The binder covers a largely hydrophobic patch of strands and neighbouring loops on an IPT/TIG domain-containing protein from Roseateles. It is an 81-residue minibinder whose third strand pairs with a target strand, while its helix lies alongside.

Target sequence: MPNTYYVQAQVDTPTGQIAVANYYIDKKCSQPATLPLSVALSAGACTIIQATDSTLTLVGAVFKTIGGVPVLTSNNFYPASQGSVSISMPTDDMVTKGVVLLFSDPLQVSALYPTSDPQITNET

Starting binder sequence: DSGLRIRASVVRREGNLYLRMEILRLKTGEVVEVILRVPDDPRSFREVAEDLLPYLAKKFGFNPRQLEDIGRAIMRAFERR

Predicted complex (target, then binder):
């Protein structure tokens, strides 16, 4: 079970206002991930990295615990690099987080394109 | 009061500026968490808040008073950076 996933996203053509995302377990985006995304209980985070050929830039995430007991996360949660986000997960309890990734045009971060997924769970 | 406890901070990492925010609903214990890369340009900070707040309101049902508190927390975090 990987602790890092890769995302390809594009603007949803009919609406022009949201992003459509596909998730992969490998950097080349050749092996689709199973949804909901899973990480090991010991991982402490789920890291999502945009594909290198993406036309949108991954700039953030909004997330909320939707299963299990919500706990405020550590202040040490930060993106690892440009085009990635790490979504903190507890290491002492199993939860599910509902996640919305935020993509933007590379030139203008205020033009946000949210996704409708993913959910992320941590497992033993 | 709005019934929220809000922690917001702005951090710099690898040459990029990020807004990190945790919004706790005191009555339910629900926590909404935000991380967002922002332009390192003070002139854009209000625009970032103005674009983010309507999305949060629609997605999580924050009322106007709650949105005012969230907006103030965001701007205060930018001021302290």
């Amino acid at each position: 079970m990987p602790n890092t996933y890769y995302v390809q996203a594009q603007v949803d053509t009919p609406t022009g206002q949201i992003a459509v995302a596909n998730y992969y377990i490998d950097k080349k985006c050749s092996q689709p991930a199973t949804l909901p995304l899973s990480v090991a209980l010991s991982a402490g985070a789920c890291t999502i990295i945009q594909a290198t050929d993406s036309t949108l830039t991954l700039v953030g995430a909004v997330f909320k615990t939707i299963g299990g007991v919500p706990v405020l996360t550590s202040n040490n949660f930060y993106p690892a690099s440009q085009g990635s986000v790490s979504i903190s997960m507890p290491t002492d309890d199993m939860v599910t987080k509902g996640v919305v990734l935020l993509f933007s045009d590379p030139l203008q971060v205020s033009a946000l394109y949210p996704t409708s997924d993913p959910q992320i769970t941590n497992e033993t | 009061d709005s019934g929220l406890r809000i922690r917001a901070s702005v951090v710099r990492r690898e040459g990029n500026l990020y807004l990190r925010m945790e919004i706790l609903r005191l009555k339910t214990g629900e926590v909404v968490e935000v991380i967002l890369r922002v332009p390192d340009d003070p002139r854009s900070f209000r625009e970032v808040a103005e674009d983010l707040l309507p999305y949060l309101a629609k997605k999580f049902g924050f009322n106007p008073r709650q949105l005012e508190d969230i907006g103030r927390a965001i701007m205060r975090a930018f001021e302290r950076r």

All structures and changes in binding here are computed predictions, unconfirmed by measurement. Each design is made from the best design so far, initially the starting sequence. Residues belong to the binder unless marked as the target's.

The first design carries L56Y, at a helix leucine that rests on target V62. Relative to the start, L56Y is predicted to make a far poorer binder. No reliable bound structure emerges, perhaps because the larger, more polar tyrosine does not fit the leucine's space. L56 stays.

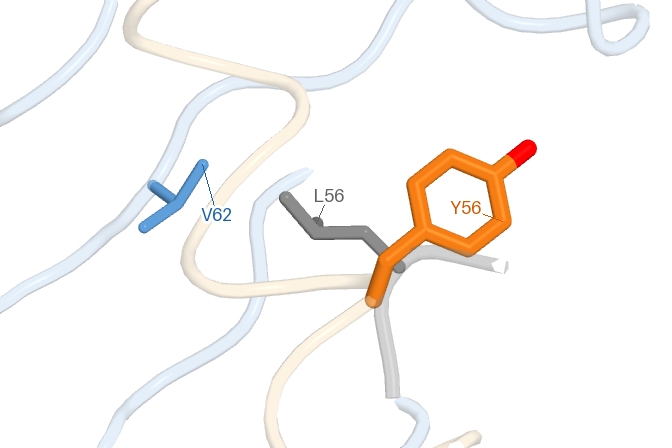
L56Y beside target V62, with the old side chain in gray, the new one in orange and target residues in blue. The close-ups each come from a single predicted structure, whose polar contacts are dashed; some don't hold up in repeat predictions, and the text doesn't count them.

Next comes R20Y+P39K. On the second strand, R20 hydrogen-bonds to target N75 and the backbone of target S74, while loop residue P39 touches target V109. The variant is predicted to associate far less readily, and its placement is uncertain. Losing proline's rigidity may matter, but the two effects cannot be separated. Neither mutation is kept.

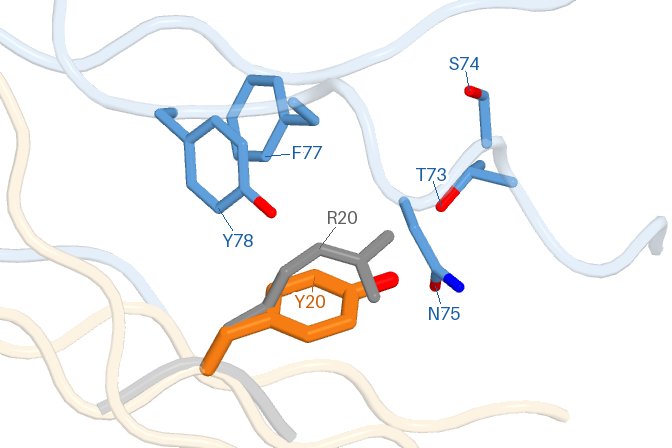
R20Y, overlaid on the earlier design's pose, near target S74, N75 and F77.

R37W alters a third-strand residue that pairs its backbone with target V59 and lies against target V59 and Q82. If we introduce R37W, we can expect much looser binding. The complex cannot be modelled with confidence. A bulky indole may be hard to accommodate where the strands pair, and R37 remains.

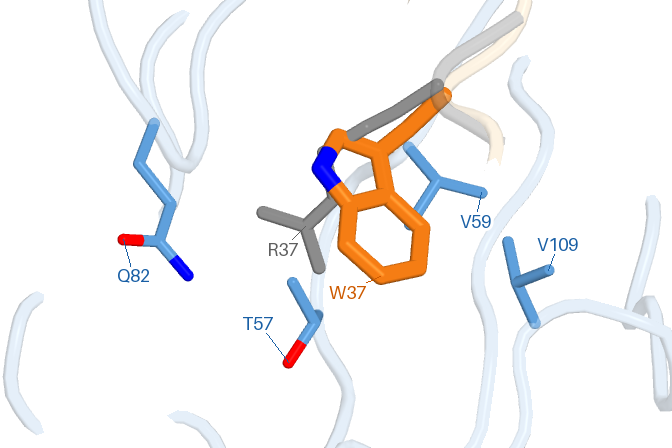
R37W, overlaid on the earlier design's pose, near target T57, V59, Q82 and V109.

E33Y+K59F changes both strand and helix. E33 pairs with and leans on target F63, hydrogen-bonds to target T73 and forms a salt bridge with target K97, whereas K59 only grazes target V100. Should the binder carry both mutations, its predicted affinity will rise. Y33 keeps the contacts with target F63 but drops the side-chain polar bonds. F59 covers target V100 and P114, and F60 takes over from Y55 against target V100. Burying this nonpolar surface plausibly outweighs the lost bonds. This becomes the best design so far.

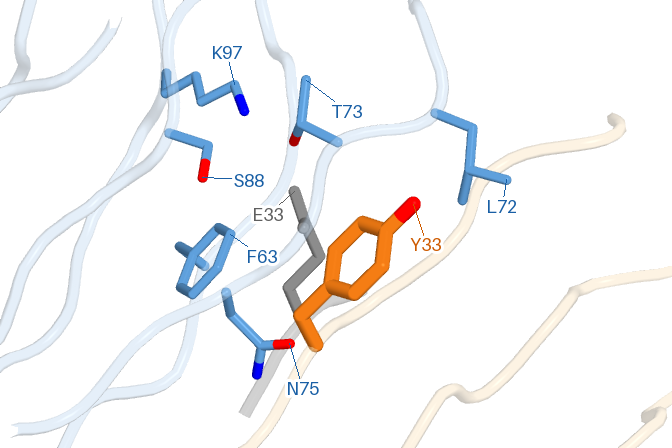
E33Y with target F63, L72, T73 and K97.

R37K+F59I replaces the arginine on target V59 and the new phenylalanine on target V100 and P114. In the presence of this pair, modelled binding appears greatly diminished. K37 preserves the strand pairing, but I59 no longer reaches target P114, and F60 leaves target V100. Thinner hydrophobic cover may be responsible, though the lysine could contribute. Both are dropped.

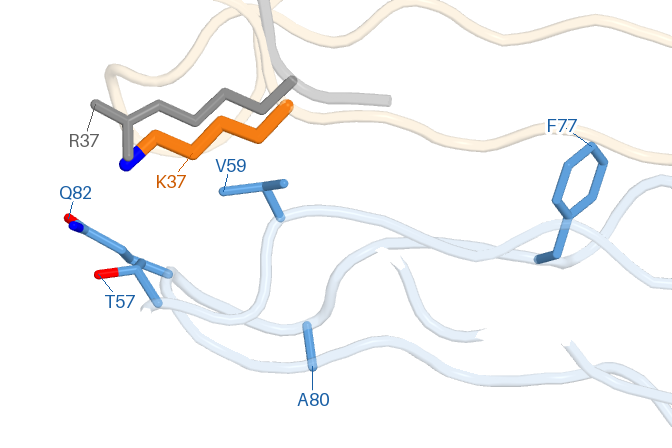
R37K with target T57, V59 and Q82.

E30N+L36A+R37L spans the third strand. E30 forms a salt bridge with target K64, L36 nestles among target V59, L102 and L112, and R37 pairs with target V59. By prediction, this variant probably binds far less strongly. It has no dependable pose and is set aside. Alanine would likely leave a hollow where L36 sat, but any of the three mutations could be at fault.

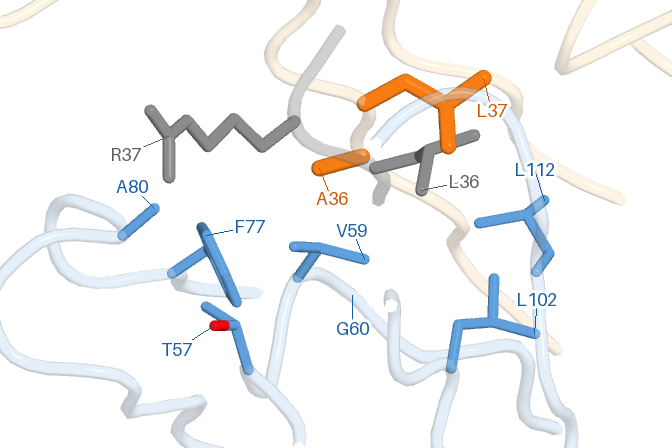
L36A+R37L, overlaid on the earlier design's pose, near target V59, L102 and L112.

I35V+L36H changes the same leucine along with I35, which pairs with target A61 and touches target A61 and F77. Relative to the best design so far, the computed result is a far poorer binder, with no trustworthy bound structure. Polar histidine probably suits the greasy surroundings of position 36 badly, and valine may also give up some packing. Neither goes forward.

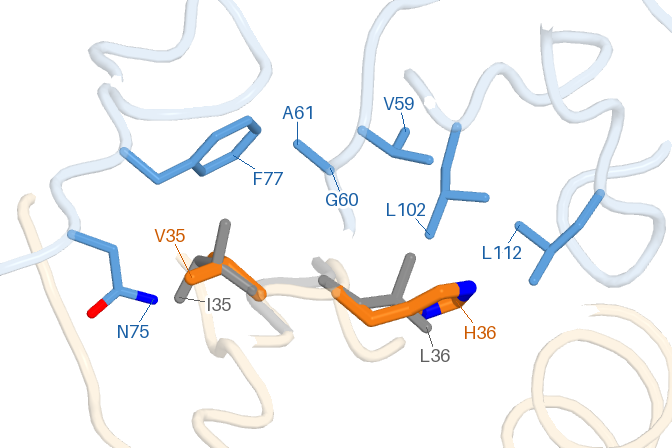
I35V+L36H, overlaid on the earlier design's pose, near target V59, A61, F77 and L112.

R37W+Y55D replaces the arginine beside target V59 and a helix tyrosine that lies on target L112 and P114, hydrogen-bonding to the former's backbone. The variant is expected to associate much less readily and is discarded. Its binding geometry is unresolved. R37W already fared badly alone, so this says little about aspartate, although burying a charge is usually costly.

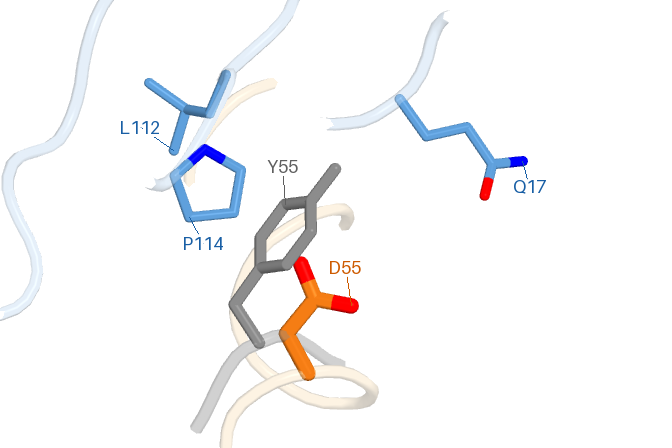
Y55D, overlaid on the earlier design's pose, near target Q17, L112 and P114.

R37M+L52W again alters the partner of target V59, together with a helix leucine that just brushes target L102 and L112. If we introduce these mutations, the prediction is far looser binding. No convincing complex results, and both are left behind. Tryptophan may crowd the helix against the target, or the arginine may supply something methionine cannot.

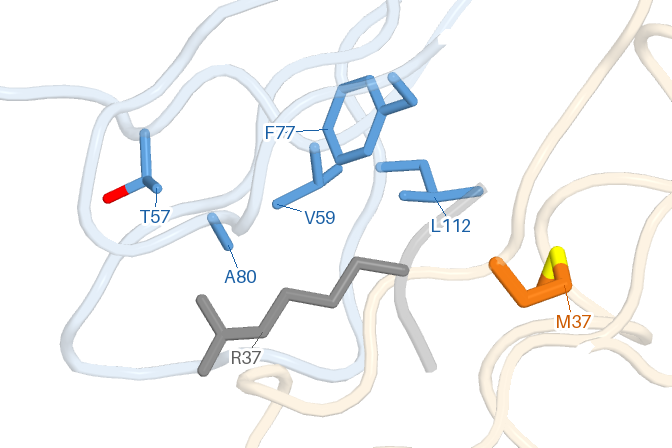
R37M, overlaid on the earlier design's pose, near target T57, V59 and A80.

D51Q lengthens a helix residue that only skims target S110, A111 and L112. Should the binder carry D51Q, its computed affinity will rise. Glutamine lies against target L112 and hydrogen-bonds to its backbone, while R13 gains contact with target P79. The longer, neutral side chain seems to reach a partner that aspartate cannot. D51Q joins E33Y+K59F in the best design so far.

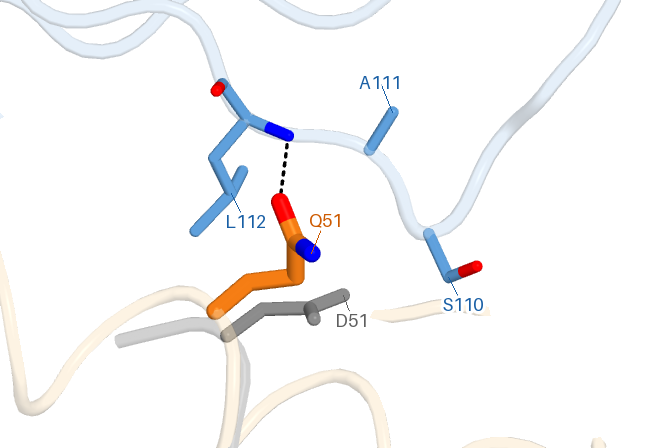
D51Q with target S110, A111 and L112.

R20L+Y33E changes two residues that now touch target F77, with Y33 also paired to target F63. In their new forms, predicted binding appears essentially unaffected. L20 meets target F77 and P79, and E33 recovers the salt bridge to target K97. This hints that the earlier gain did not depend on tyrosine, though L20 could be compensating. The best design so far is unchanged.

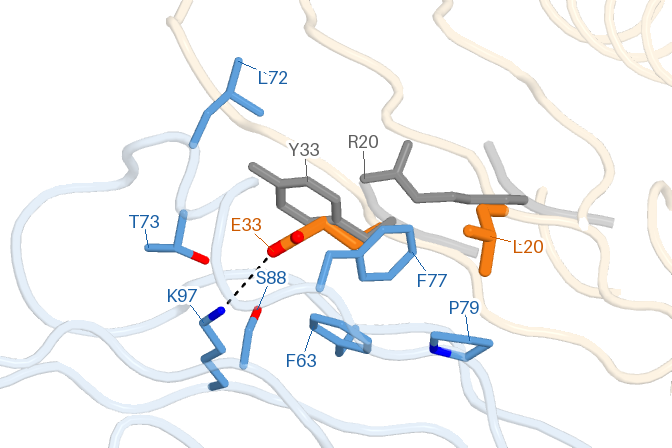
R20L+Y33E with target F63, F77, P79 and K97.

R20F+E47R replaces the arginine on target F77 and a helix glutamate that hydrogen-bonds to target S110. As modelled, the variant probably binds about as strongly. F20 touches target F77 and P79, R47 finds no lasting partner, and V48 settles against target V109 and S110. Gains and losses may cancel, and neither mutation is adopted.

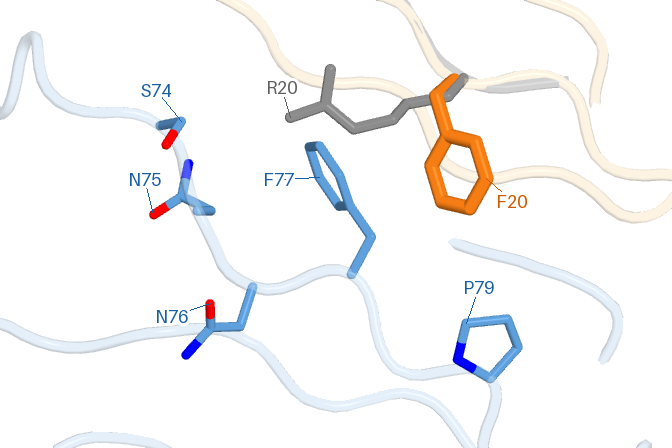
R20F with target N75, F77 and P79.

E30L replaces the glutamate that lies along target K64 and forms a salt bridge with it. Relative to the best design so far, E30L is predicted to make a much poorer binder. Leucine touches target V62 and K64, but the binder shifts, with V31 now pairing with target F63. The charge pair may help hold the strands in register, something added contacts do not necessarily make up for. E30 stays.

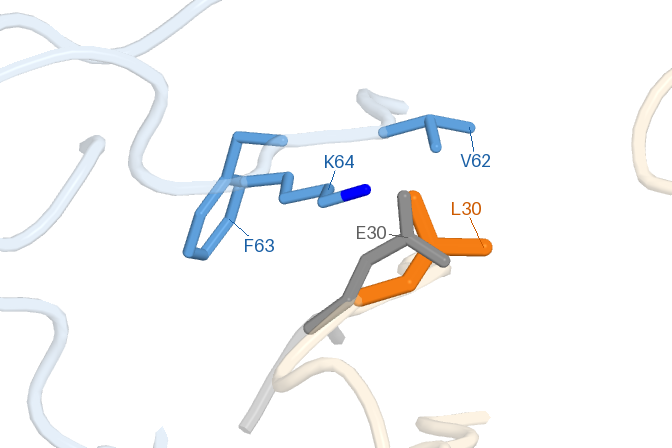
E30L near target V62, F63 and K64, with the old binder overlaid on the new pose.

R20N shortens the side chain resting on target F77. This variant is predicted to associate about as readily as the best design so far. Asparagine makes only glancing contact with target N76, F77 and Y78, which suggests that packing at position 20 contributes little. The mutation is not retained.

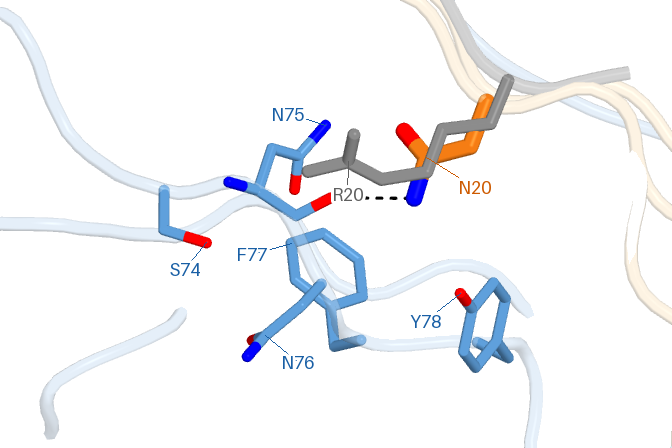
R20N with target N76, F77 and Y78.

Y33F+S44I+Y55I alters the strand once and the helix twice. Y33 contacts target F63 and F77, and S44 has no stable partner. Y55 lies on target L112 and P114 and hydrogen-bonds to the backbones of target Q17 and L112. If we introduce all three mutations, we can expect tighter binding. F33 stays paired with target F63, I44 reaches target S110, and I55 fits against target L102, L112 and P114. V48, L52 and F59 also gain contacts. A closer-seated helix is a plausible cause, though no single mutation can take the credit. This is now the best design so far.

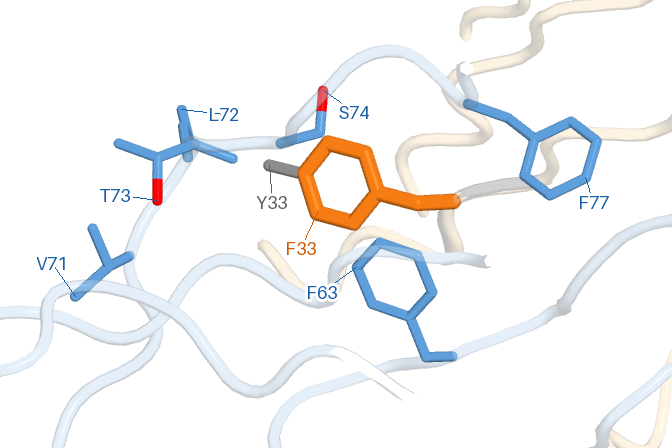
Y33F with target F63, L72, T73 and F77.

F33I+Q51M changes the partner of target F63 and the glutamine that touches target A111 and L112 and bonds to the latter's backbone. Should the binder carry both, its predicted affinity will hold roughly steady. I33 maintains the pairing, and M51 spreads over target S110, A111 and L112, perhaps trading the hydrogen bond for packing. Neither is carried forward.

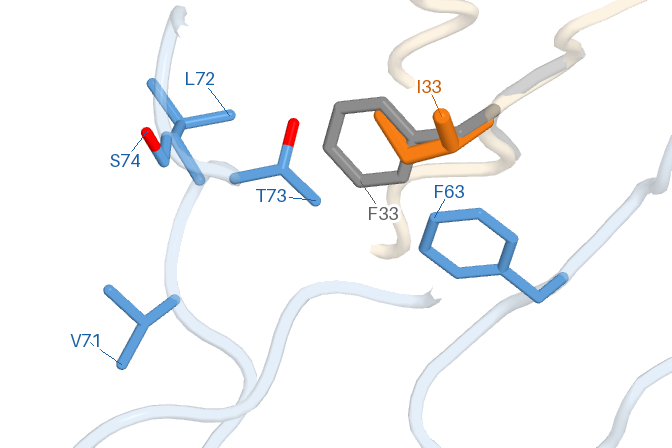
F33I with target F63, V71 and T73.

R13H+F33E replaces a first-strand arginine that hydrogen-bonds to target Y78, plus the phenylalanine on target F63. In the presence of these mutations, computed binding appears little changed. H13 touches target F77 and P79, and E33 keeps the pairing while bridging to target K97. Position 33 seems tolerant, probably because its backbone bond survives each of these side chains. The pair is not kept.

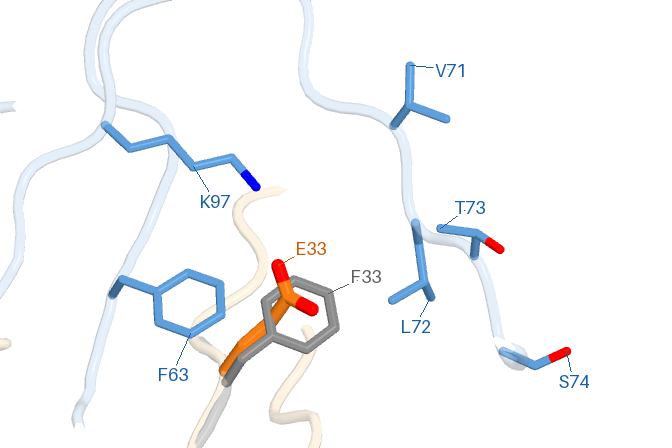
F33E with target F63, T73 and K97.

R13D+I35H+Q51K changes R13 on target Y78, I35 on target A61 and F77, and Q51 on target A111 and L112. By prediction, this variant probably binds about as strongly. D13 scarcely reaches target P79, H35 retains the backbone bond and the contact with target F77, and K51 still touches target L112. The contacts do not explain why the lost hydrogen bonds cost so little. The best design so far stands.

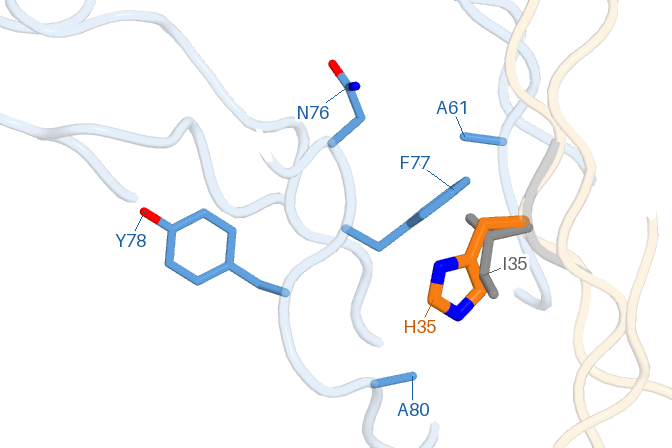
I35H with target A61, F77 and Y78.

Q51Y+F59M replaces the glutamine on target A111 and L112 and the phenylalanine on target V100, P114 and S116. Relative to the best design so far, the pair is predicted to make a roughly equivalent binder. Y51 covers target S110, A111 and L112 and hydrogen-bonds to target Q108. M59 still spans target V100 and P114, so reach may matter more there than aromaticity. Neither mutation is adopted.

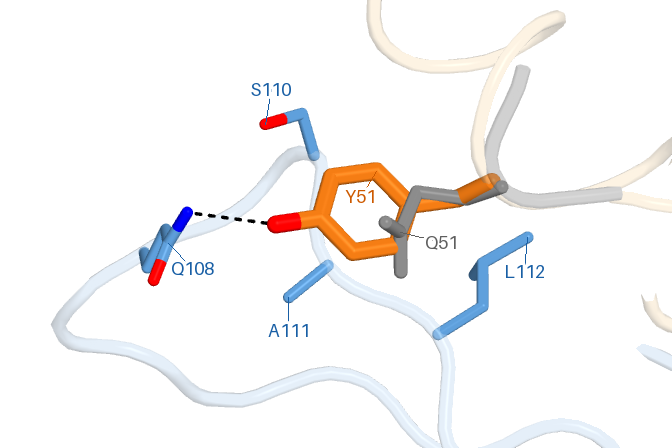
Q51Y with target Q108, S110, A111 and L112.

The best design overall is the one that added Y33F+S44I+Y55I. It differs from the start by E33F+S44I+D51Q+Y55I+K59F and is predicted to bind far better, with a confidently modelled interface.

Final binder sequence: DSGLRIRASVVRREGNLYLRMEILRLKTGEVVFVILRVPDDPRIFREVAEQLLPILAKFFGFNPRQLEDIGRAIMRAFERR

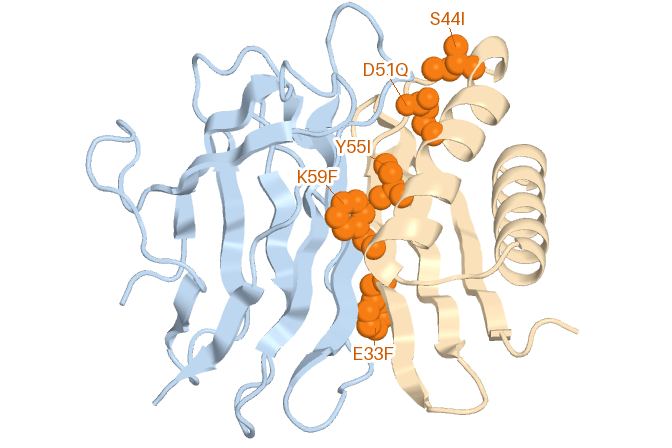
The whole final complex, with the target in pale blue, the binder in pale orange and side chains that differ from the start as orange spheres.

For this target, the predictions favor a strand whose backbone at positions 33, 35 and 37 pairs with target F63, A61 and V59. Position 33 accepts aromatic, aliphatic or acidic side chains, and position 35 tolerates histidine in at least one combination. The strand does best with glutamate at 30 facing target K64, leucine at 36 among target V59, L102 and L112, and arginine at 37. Every design replacing one of these three fares far worse, although only E30L and R37W were tried alone.

Along the helix, the predictions favor close hydrophobic cover: leucine at 56 on target V62, a side chain such as isoleucine at 55 over target L112 and P114, and phenylalanine or methionine at 59 spanning target V100 and P114. Position 51 benefits from a side chain long enough to lie on target L112, with glutamine the best supported. Positions 13, 20 and 47 appear more forgiving.

The changes to avoid, on these predictions, are breaking the salt bridge at 30 and placing bulky rings at 37 or 56. Less certainly, because they came with other mutations, so are tryptophan at 52, a small or polar residue at 36 and a shorter branched residue at 59.